Designing a minibinder against a HigA family antidote protein

The target is the addiction module antidote protein, HigA family, from Hyphomicrobiales.

Target sequence: MRHKIPPTHPGEVLKEDFLGPMDMSANKLASHIGVPTNRITAIIRGERGVTAETALLFARAFGMSSDFWMGLQNSYDIETARDESEARISAVRKLPALNKKKAA

Starting binder: MKKKLSEKEKEKLFKLYKQAVFFLSKKVKGGEILFNRKKKKFREEGKKSGVAEKVEEAIKEMEEEKKKGKLSTEVDEEEFFKFLE

The predicted pose of the binder on its target:
Amino acid sequence: MRHKIPPTHPGEVLKEDFLGPMDMSANKLASHIGVPTNRITAIIRGERGVTAETALLFARAFGMSSDFWMGLQNSYDIETARDESEARISAVRKLPALNKKKAA
Amino acid sequence: MKKKLSEKEKEKLFKLYKQAVFFLSKKVKGGEILFNRKKKKFREEGKKSGVAEKVEEAIKEMEEEKKKGKLSTEVDEEEFFKFLE
Repeated sequence: MRHKIPPTHPGEVLKEDFLGPMDMSANKLASHIGVPTNRITAIIRGERGVTAETALLFARAFGMSSDFWMGLQNSYDIETARDESEARISAVRKLPALNKKKAA
Repeated sequence: MKKKLSEKEKEKLFKLYKQAVFFLSKKVKGGEILFNRKKKKFREEGKKSGVAEKVEEAIKEMEEEKKKGKLSTEVDEEEFFKFLE
């Protein structure tokens, strides 16, 4: 039976693609960027999203842009909403003023 | 004959496959970088697990499907392991 691949939370990226390869703890990252450790662990667990402030702090710490981190959060939020509200979203039609007929 | 994968090997391979498909399928800033990192990890795990050739085939297929605009974000776990074994 085929199943939809769940969207990847930015916290999973933080853990697996940044902290893990660097052998860095959540506590050490939190201390480095001046935030409570539980903010980092909540992001890693997928319980907290990456806000704009956090994206800017991560950009400074890791050298990736804040747009990178906000893009991950944006993708996660859109795909989560799509998965949760597919029928409602699919029912919305394009506004008539935006429809154009070719060669009618 | 066929390589039989342990449950731990199956979990690692399937997770890496799913993550690779996700990042390949999305137009997220930095998504190509993350896809390349997951692809590398997937290859490494394939070598460790004795299914390197099948992993390369899976990577080739997902990249080809992406080029065609046909990459699916749905997976069947049983089909995936039948392919690998």

Nothing here rests on measurement: every structure and every outcome is a computed prediction.

1. A quick check on S72I+V75E in the binder: is the prediction a gain, a loss or a wash? A loss against the reference, meaning the best design so far, here the starting binder. In the binder's loop, S72 only grazes target R2, while V75 forms a backbone hydrogen bond with target H3 and rests against target I5. After the substitutions, the binder cannot be placed reliably on the target. A charged glutamate probably suits the nonpolar I5 poorly, but the pair leaves the blame unassigned.

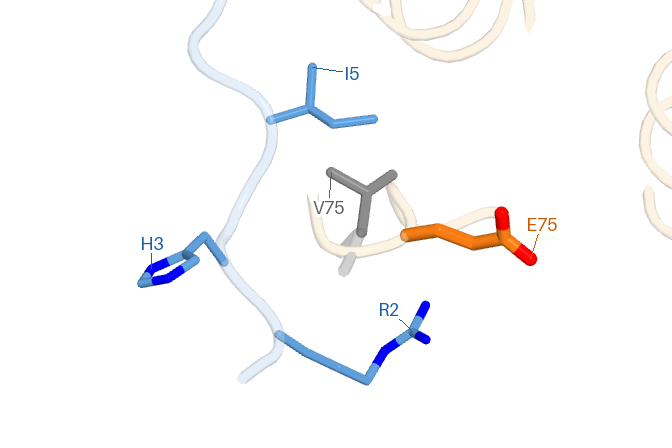
V75E laid onto the earlier pose, with the old side chain in gray, the new one in orange and target R2, H3 and I5 in blue. Throughout, dashed lines are the polar contacts of just the one model drawn; the text follows the consensus of the predictions, so the two can differ.

2. Would you say K3R pushes predicted affinity up or down? Neither, it seems. Binder position 3 lies in a loop near the start of the chain, where neither lysine nor arginine keeps a lasting contact with the target. The reference stays.

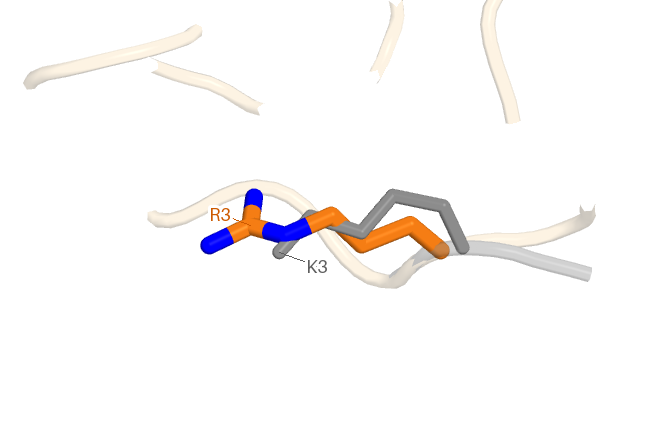
K3R, with no target residue near enough to draw.

3. How would you describe the change in predicted affinity with F23A? It falls. F23, in the binder's first helix, lies against target T8 and V13, and with alanine there no dependable binding arrangement emerges. Cutting the side chain back to a methyl group probably leaves that patch uncovered, and F23 is retained.

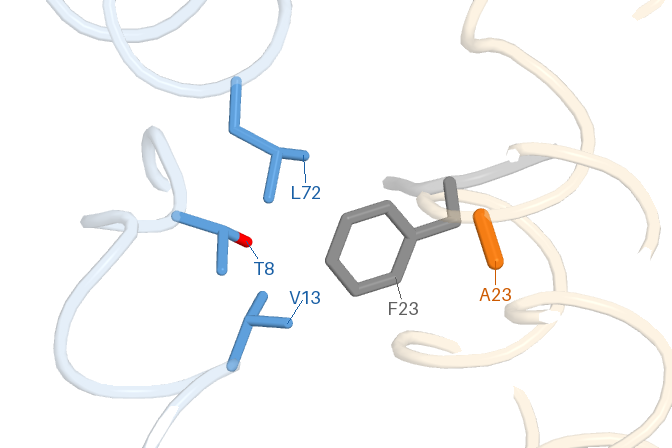
F23A beside target T8, V13 and L72.

4. True or false: relative to the reference, V21I+F22Y is predicted to favor binding? True. Both positions are in the binder's first helix. I21 leans on target I5, as valine does. Y22 keeps the ring's contacts with target P7 and T8 and adds a hydrogen bond to target S75. The new hydroxyl is a plausible source of the gain, although the larger isoleucine may also contribute. Both substitutions enter the reference.

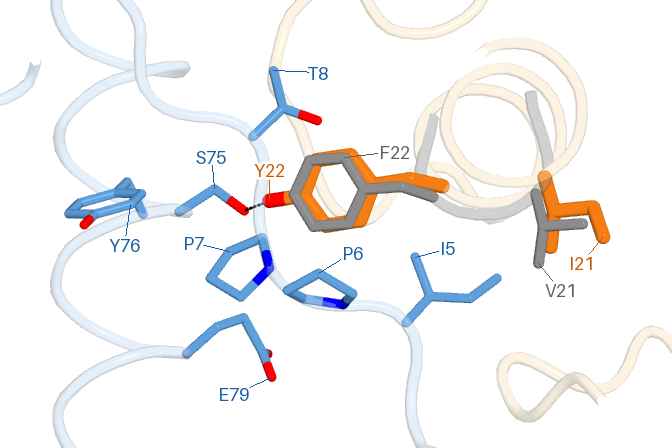
V21I+F22Y with target I5, P7, T8, S75 and their neighbors.

5. Does D76F+E77M give better predicted affinity than the reference has? No, poorer. Binder loop residue D76 hydrogen bonds to the backbone of target M1 and nestles against target M1 and R2, while binder E77, in the fourth helix, just brushes M1. Neither replacement holds a stable contact. The binder also shifts, so its E74 and V75 lose their backbone bonds to target R2 and H3. This suggests that a local change can loosen the neighboring backbone pairing, and the design is set aside.

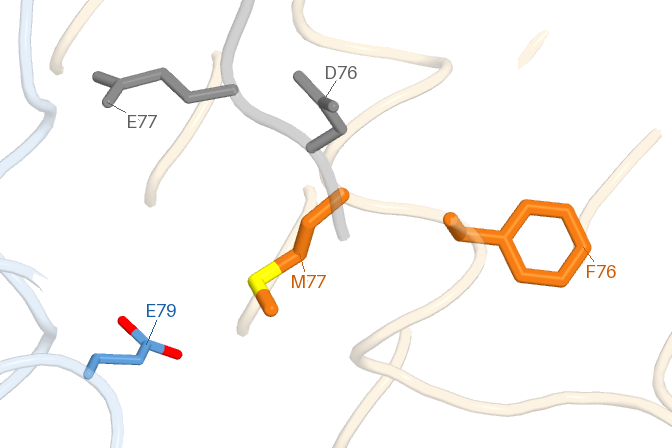
D76F+E77M, with the old binder laid onto the new pose and target E79 drawn.

6. Gain, loss or wash: what is predicted for F23L+D76V? A large loss. In the reference, binder F23 meets target T8 and binder D76 holds target M1 and R2; with leucine and valine, the complex has no trustworthy modelled arrangement. Disturbing separate parts of the interface together may explain the size of the drop, though the share of each is unknown. Neither is kept.

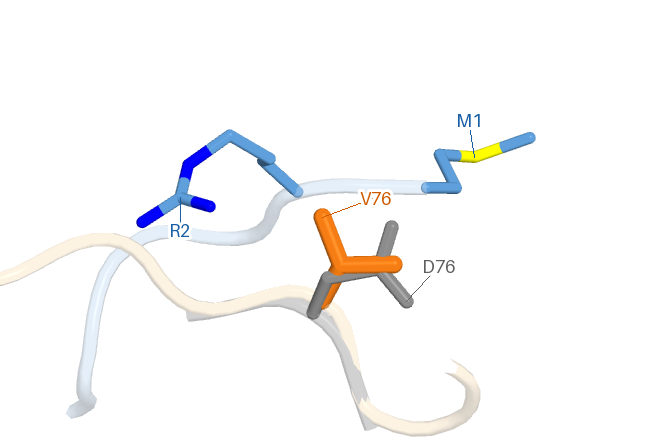
D76V laid onto the earlier pose, near target M1 and R2.

7. Which way do you expect V28I to move computed affinity, up or down? Up. In the loop after the binder's first helix, V28 touches target L72, whereas I28 reaches G71, L72 and S75 along the same target helix. Binder K26 also settles against target E79. The extra carbon appears to fill the space better while preserving valine's branched, nonpolar character. I28 joins the reference.

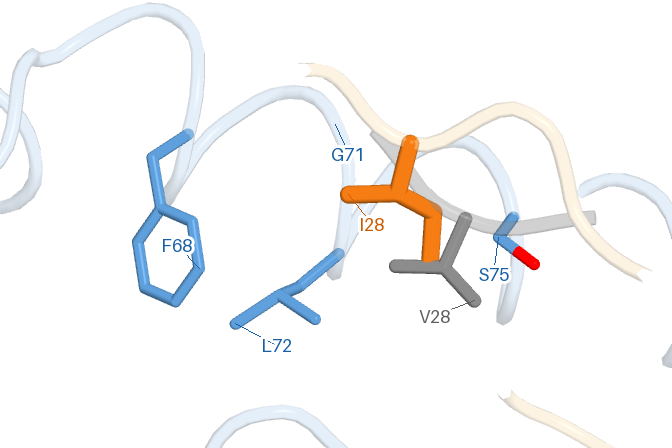
V28I with target F68, G71, L72 and S75.

8. What happens to predicted affinity with R37Y? It falls. In the binder's second helix, tyrosine preserves arginine's hydrogen bond to the backbone of target D17 and also lies against that residue. Binder K15 and F23 even gain packing, on target E12 and L72 respectively. However, binder K41 loses its hydrogen bond to the backbone of target E16 and its salt bridge with D17. Weaker charge pairing at this acidic patch probably outweighs the added packing, and R37 stays.

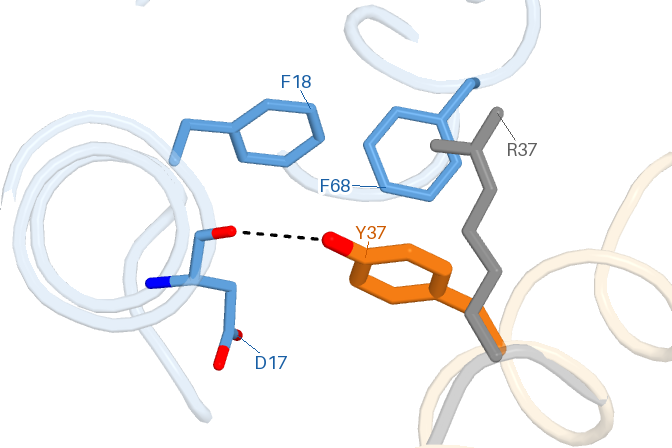
R37Y, with the old binder laid onto the new pose, beside target D17, F18 and F68.

9. True or false: Q19K+F23H would improve modelled binding over the reference? False; it is about unchanged. In the binder's first helix, K19 replaces glutamine's hydrogen bond to target E12 with a salt bridge and adds a hydrogen bond to target T8. Binder H23 still covers target T8 but no longer V13. Elsewhere, binder Y22 and I28 pick up contacts with target I5 and F68, but Y22 loses its bond to target S75, and binder K15 lets go of target E12 and E16. The gains and losses seem to cancel, and the pair is not adopted.

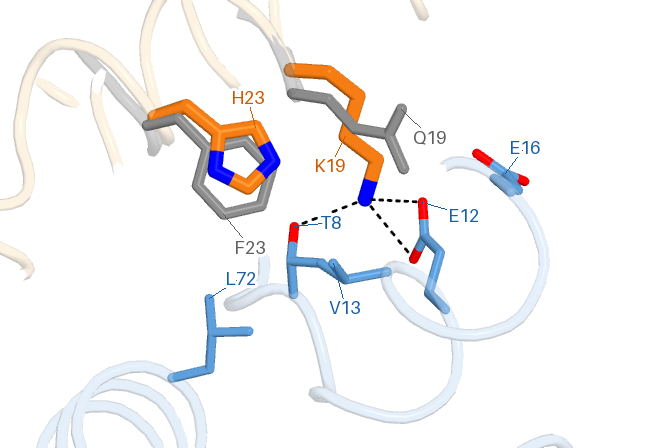
Q19K+F23H with target T8, E12, V13, E16 and L72.

10. Is Q19H+K29M expected to bind more tightly than the reference? No, less tightly. Binder H19 maintains the hydrogen bond to target E12 and adds packing there. In the loop after the first helix, binder K29 has a salt bridge with target D67, whereas M29 merely skims target D67 and F68. A hydrogen bond from binder S72 to target R2 also disappears. The lost charge pair is a reasonable suspect, but histidine cannot be cleared, and both substitutions are dropped.

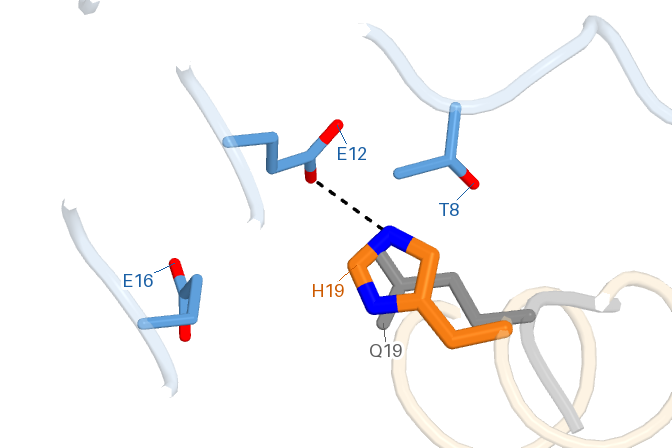
Q19H near target T8, E12 and E16.

11. A quick check on D76A: predicted gain, loss or wash? Loss. Alanine in this binder loop still touches target R2, but gives up the packing and hydrogen bond with target M1. Because this substitution comes alone, it shows that the aspartate itself matters to the prediction. Its carboxylate likely suits the positively charged start of the target chain, and it remains in the reference.

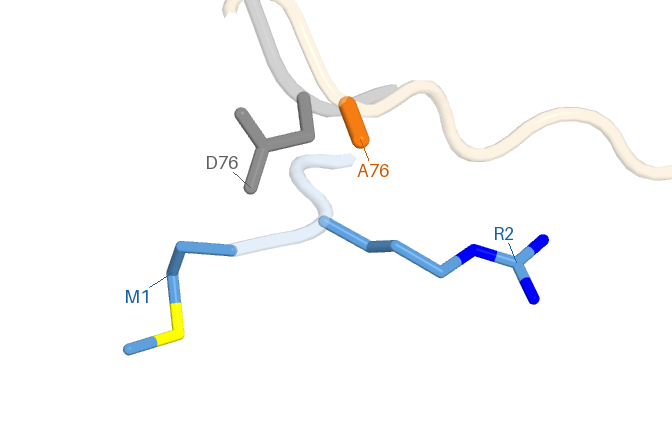
D76A beside target M1 and R2.

12. In your view, does Q19S+K41H send predicted affinity up or down? Down. At binder position 19, the shorter serine loses glutamine's hydrogen bond to target E12. In the second helix, binder K41 bonds to the backbone of target E16 and pairs with target D17, while H41 hardly reaches D17. Binder Y22 gains contact with target I5, and binder S72 loses its bond to target R2. Either substitution could weaken the hold on the acidic target helix, and neither is carried forward.

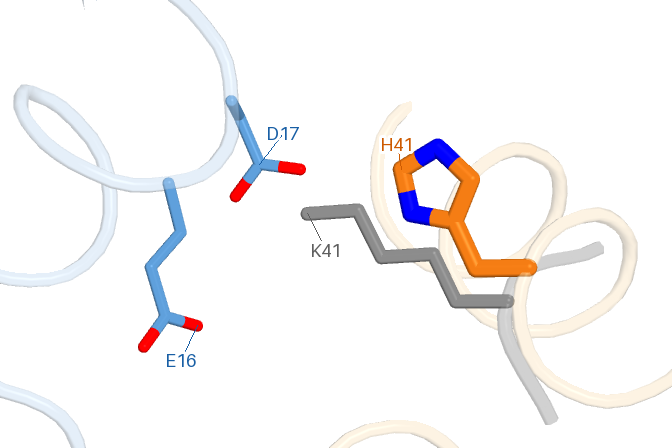
K41H beside target E16 and D17.

13. How does predicted affinity respond to D76H? It falls. Like alanine at this binder loop position, histidine rests on target R2 and loses the contacts with target M1. Being polar is apparently not enough, which points to aspartate's charge or shape as the useful feature. The reference is unchanged.

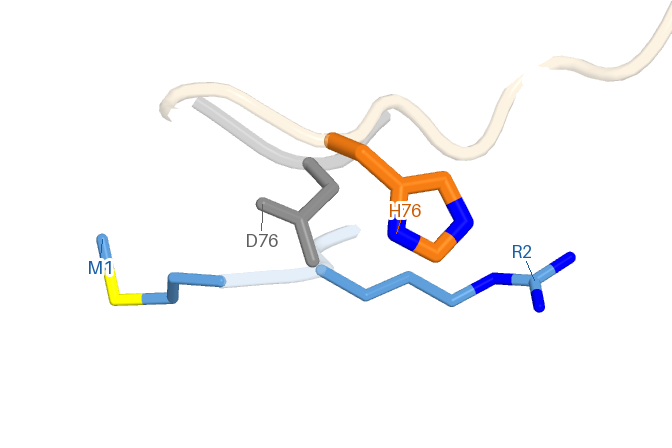
D76H beside target M1 and R2.

14. True or false: K26V is predicted to favor binding relative to the reference? False; binding is essentially unaffected. Binder loop residue K26 lies against target E79 and forms a salt bridge with it, whereas V26 makes only glancing contact with target S75. The links from binder K38 to target D17 and from binder S72 to target R2 go too. The contacts do not explain why this costs so little, but the bridge to target E79 looks dispensable. With nothing gained, K26 stays.

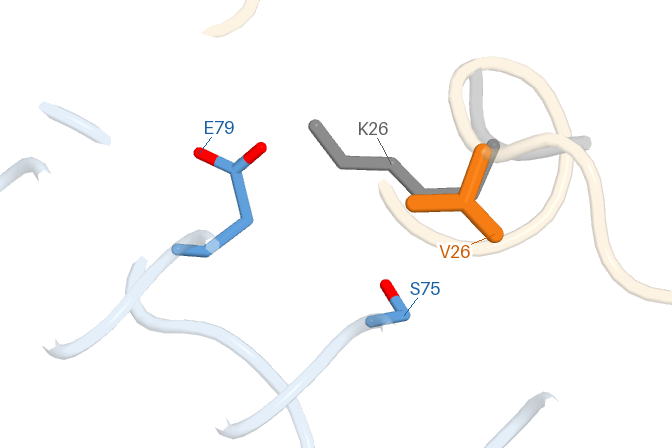
K26V near target S75 and E79.

15. Does G30L give better computed affinity than the reference has? No, far poorer. G30, in the loop between the binder's first and second helices, makes only faint contact with target F68, and with leucine no convincing bound position is found. Glycine fits tight spaces and adopts backbone angles that other residues resist, so leucine may crowd the target or distort the loop. The glycine is retained.

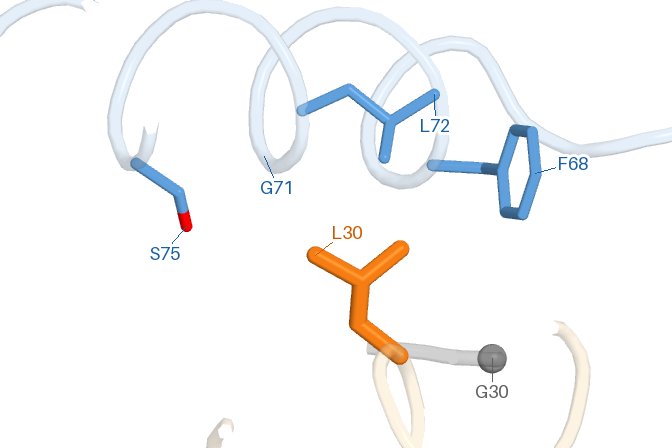
G30L with target F68, G71, L72 and S75.

16. What is your call on K38R: predicted gain, loss or wash? Gain. In the binder's second helix, K38 forms salt bridges with target E16 and D17, while R38 pairs with D17 alone. Binder K41 trades its bridge to D17 and its bond to the E16 backbone for a salt bridge with E16, which binder K15 releases. Arginine's broad charged group may allow a better sharing of these acidic partners, though the contacts alone do not establish why the design improves. R38 enters the reference.

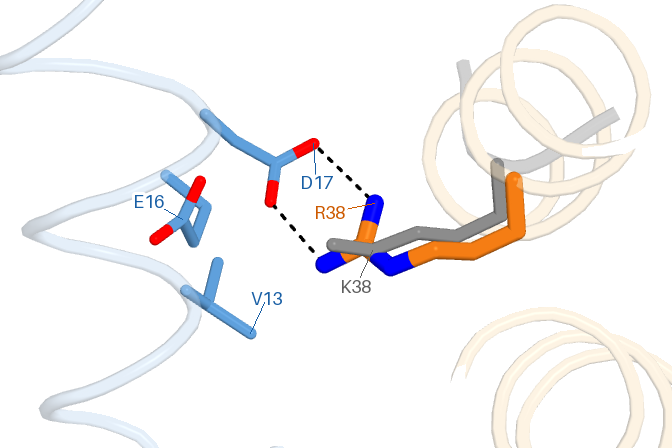
K38R with target V13, E16 and D17.

The best design overall carries V21I+F22Y+V28I+K38R. It is predicted to bind far better than the starting binder, and its interface is modelled with confidence.

Final binder: MKKKLSEKEKEKLFKLYKQAIYFLSKKIKGGEILFNRRKKKFREEGKKSGVAEKVEEAIKEMEEEKKKGKLSTEVDEEEFFKFLE

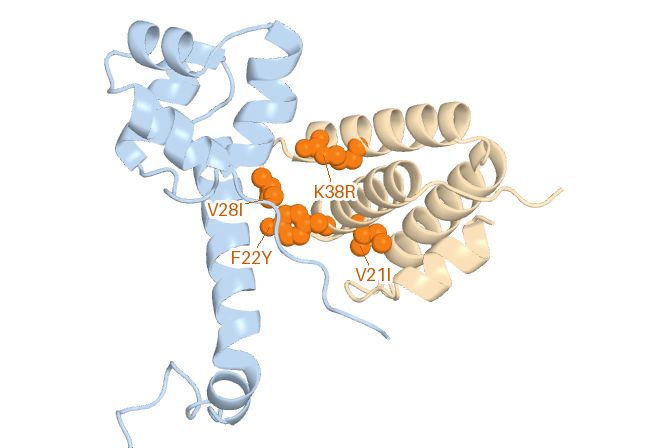
The whole final complex, with the target in pale blue, the binder in pale orange and the side chains that differ from the start as orange spheres.

So what does this target want from a binder? Along its extended start, target M1 to I5, the predictions favor backbone pairing with binder T73, E74 and V75, secured by aspartate at binder position 76. Every design that replaces this aspartate fares worse. Over target I5 to V13, they favor a branched nonpolar residue at binder position 21 and rings at 22 and 23, with Y22 also reaching target S75. Histidine at 23 is tolerated, at least alongside Q19K. Against target G71 and L72, isoleucine at binder position 28 does better than valine, while binder L34 covers target V13 and F68.

Facing the acidic target residues E12, E16 and D17, the predictions favor long, positively charged side chains, namely binder K15, R37, R38 and K41, with a hydrogen bond donor long enough to reach E12 at binder position 19. Binder K29 may serve similarly at target D67. The predictions argue against shrinking binder F23 to alanine, putting bulk in place of binder G30 or removing positive charge from binder positions 37 and 41, and probably against placing a charge at binder position 75.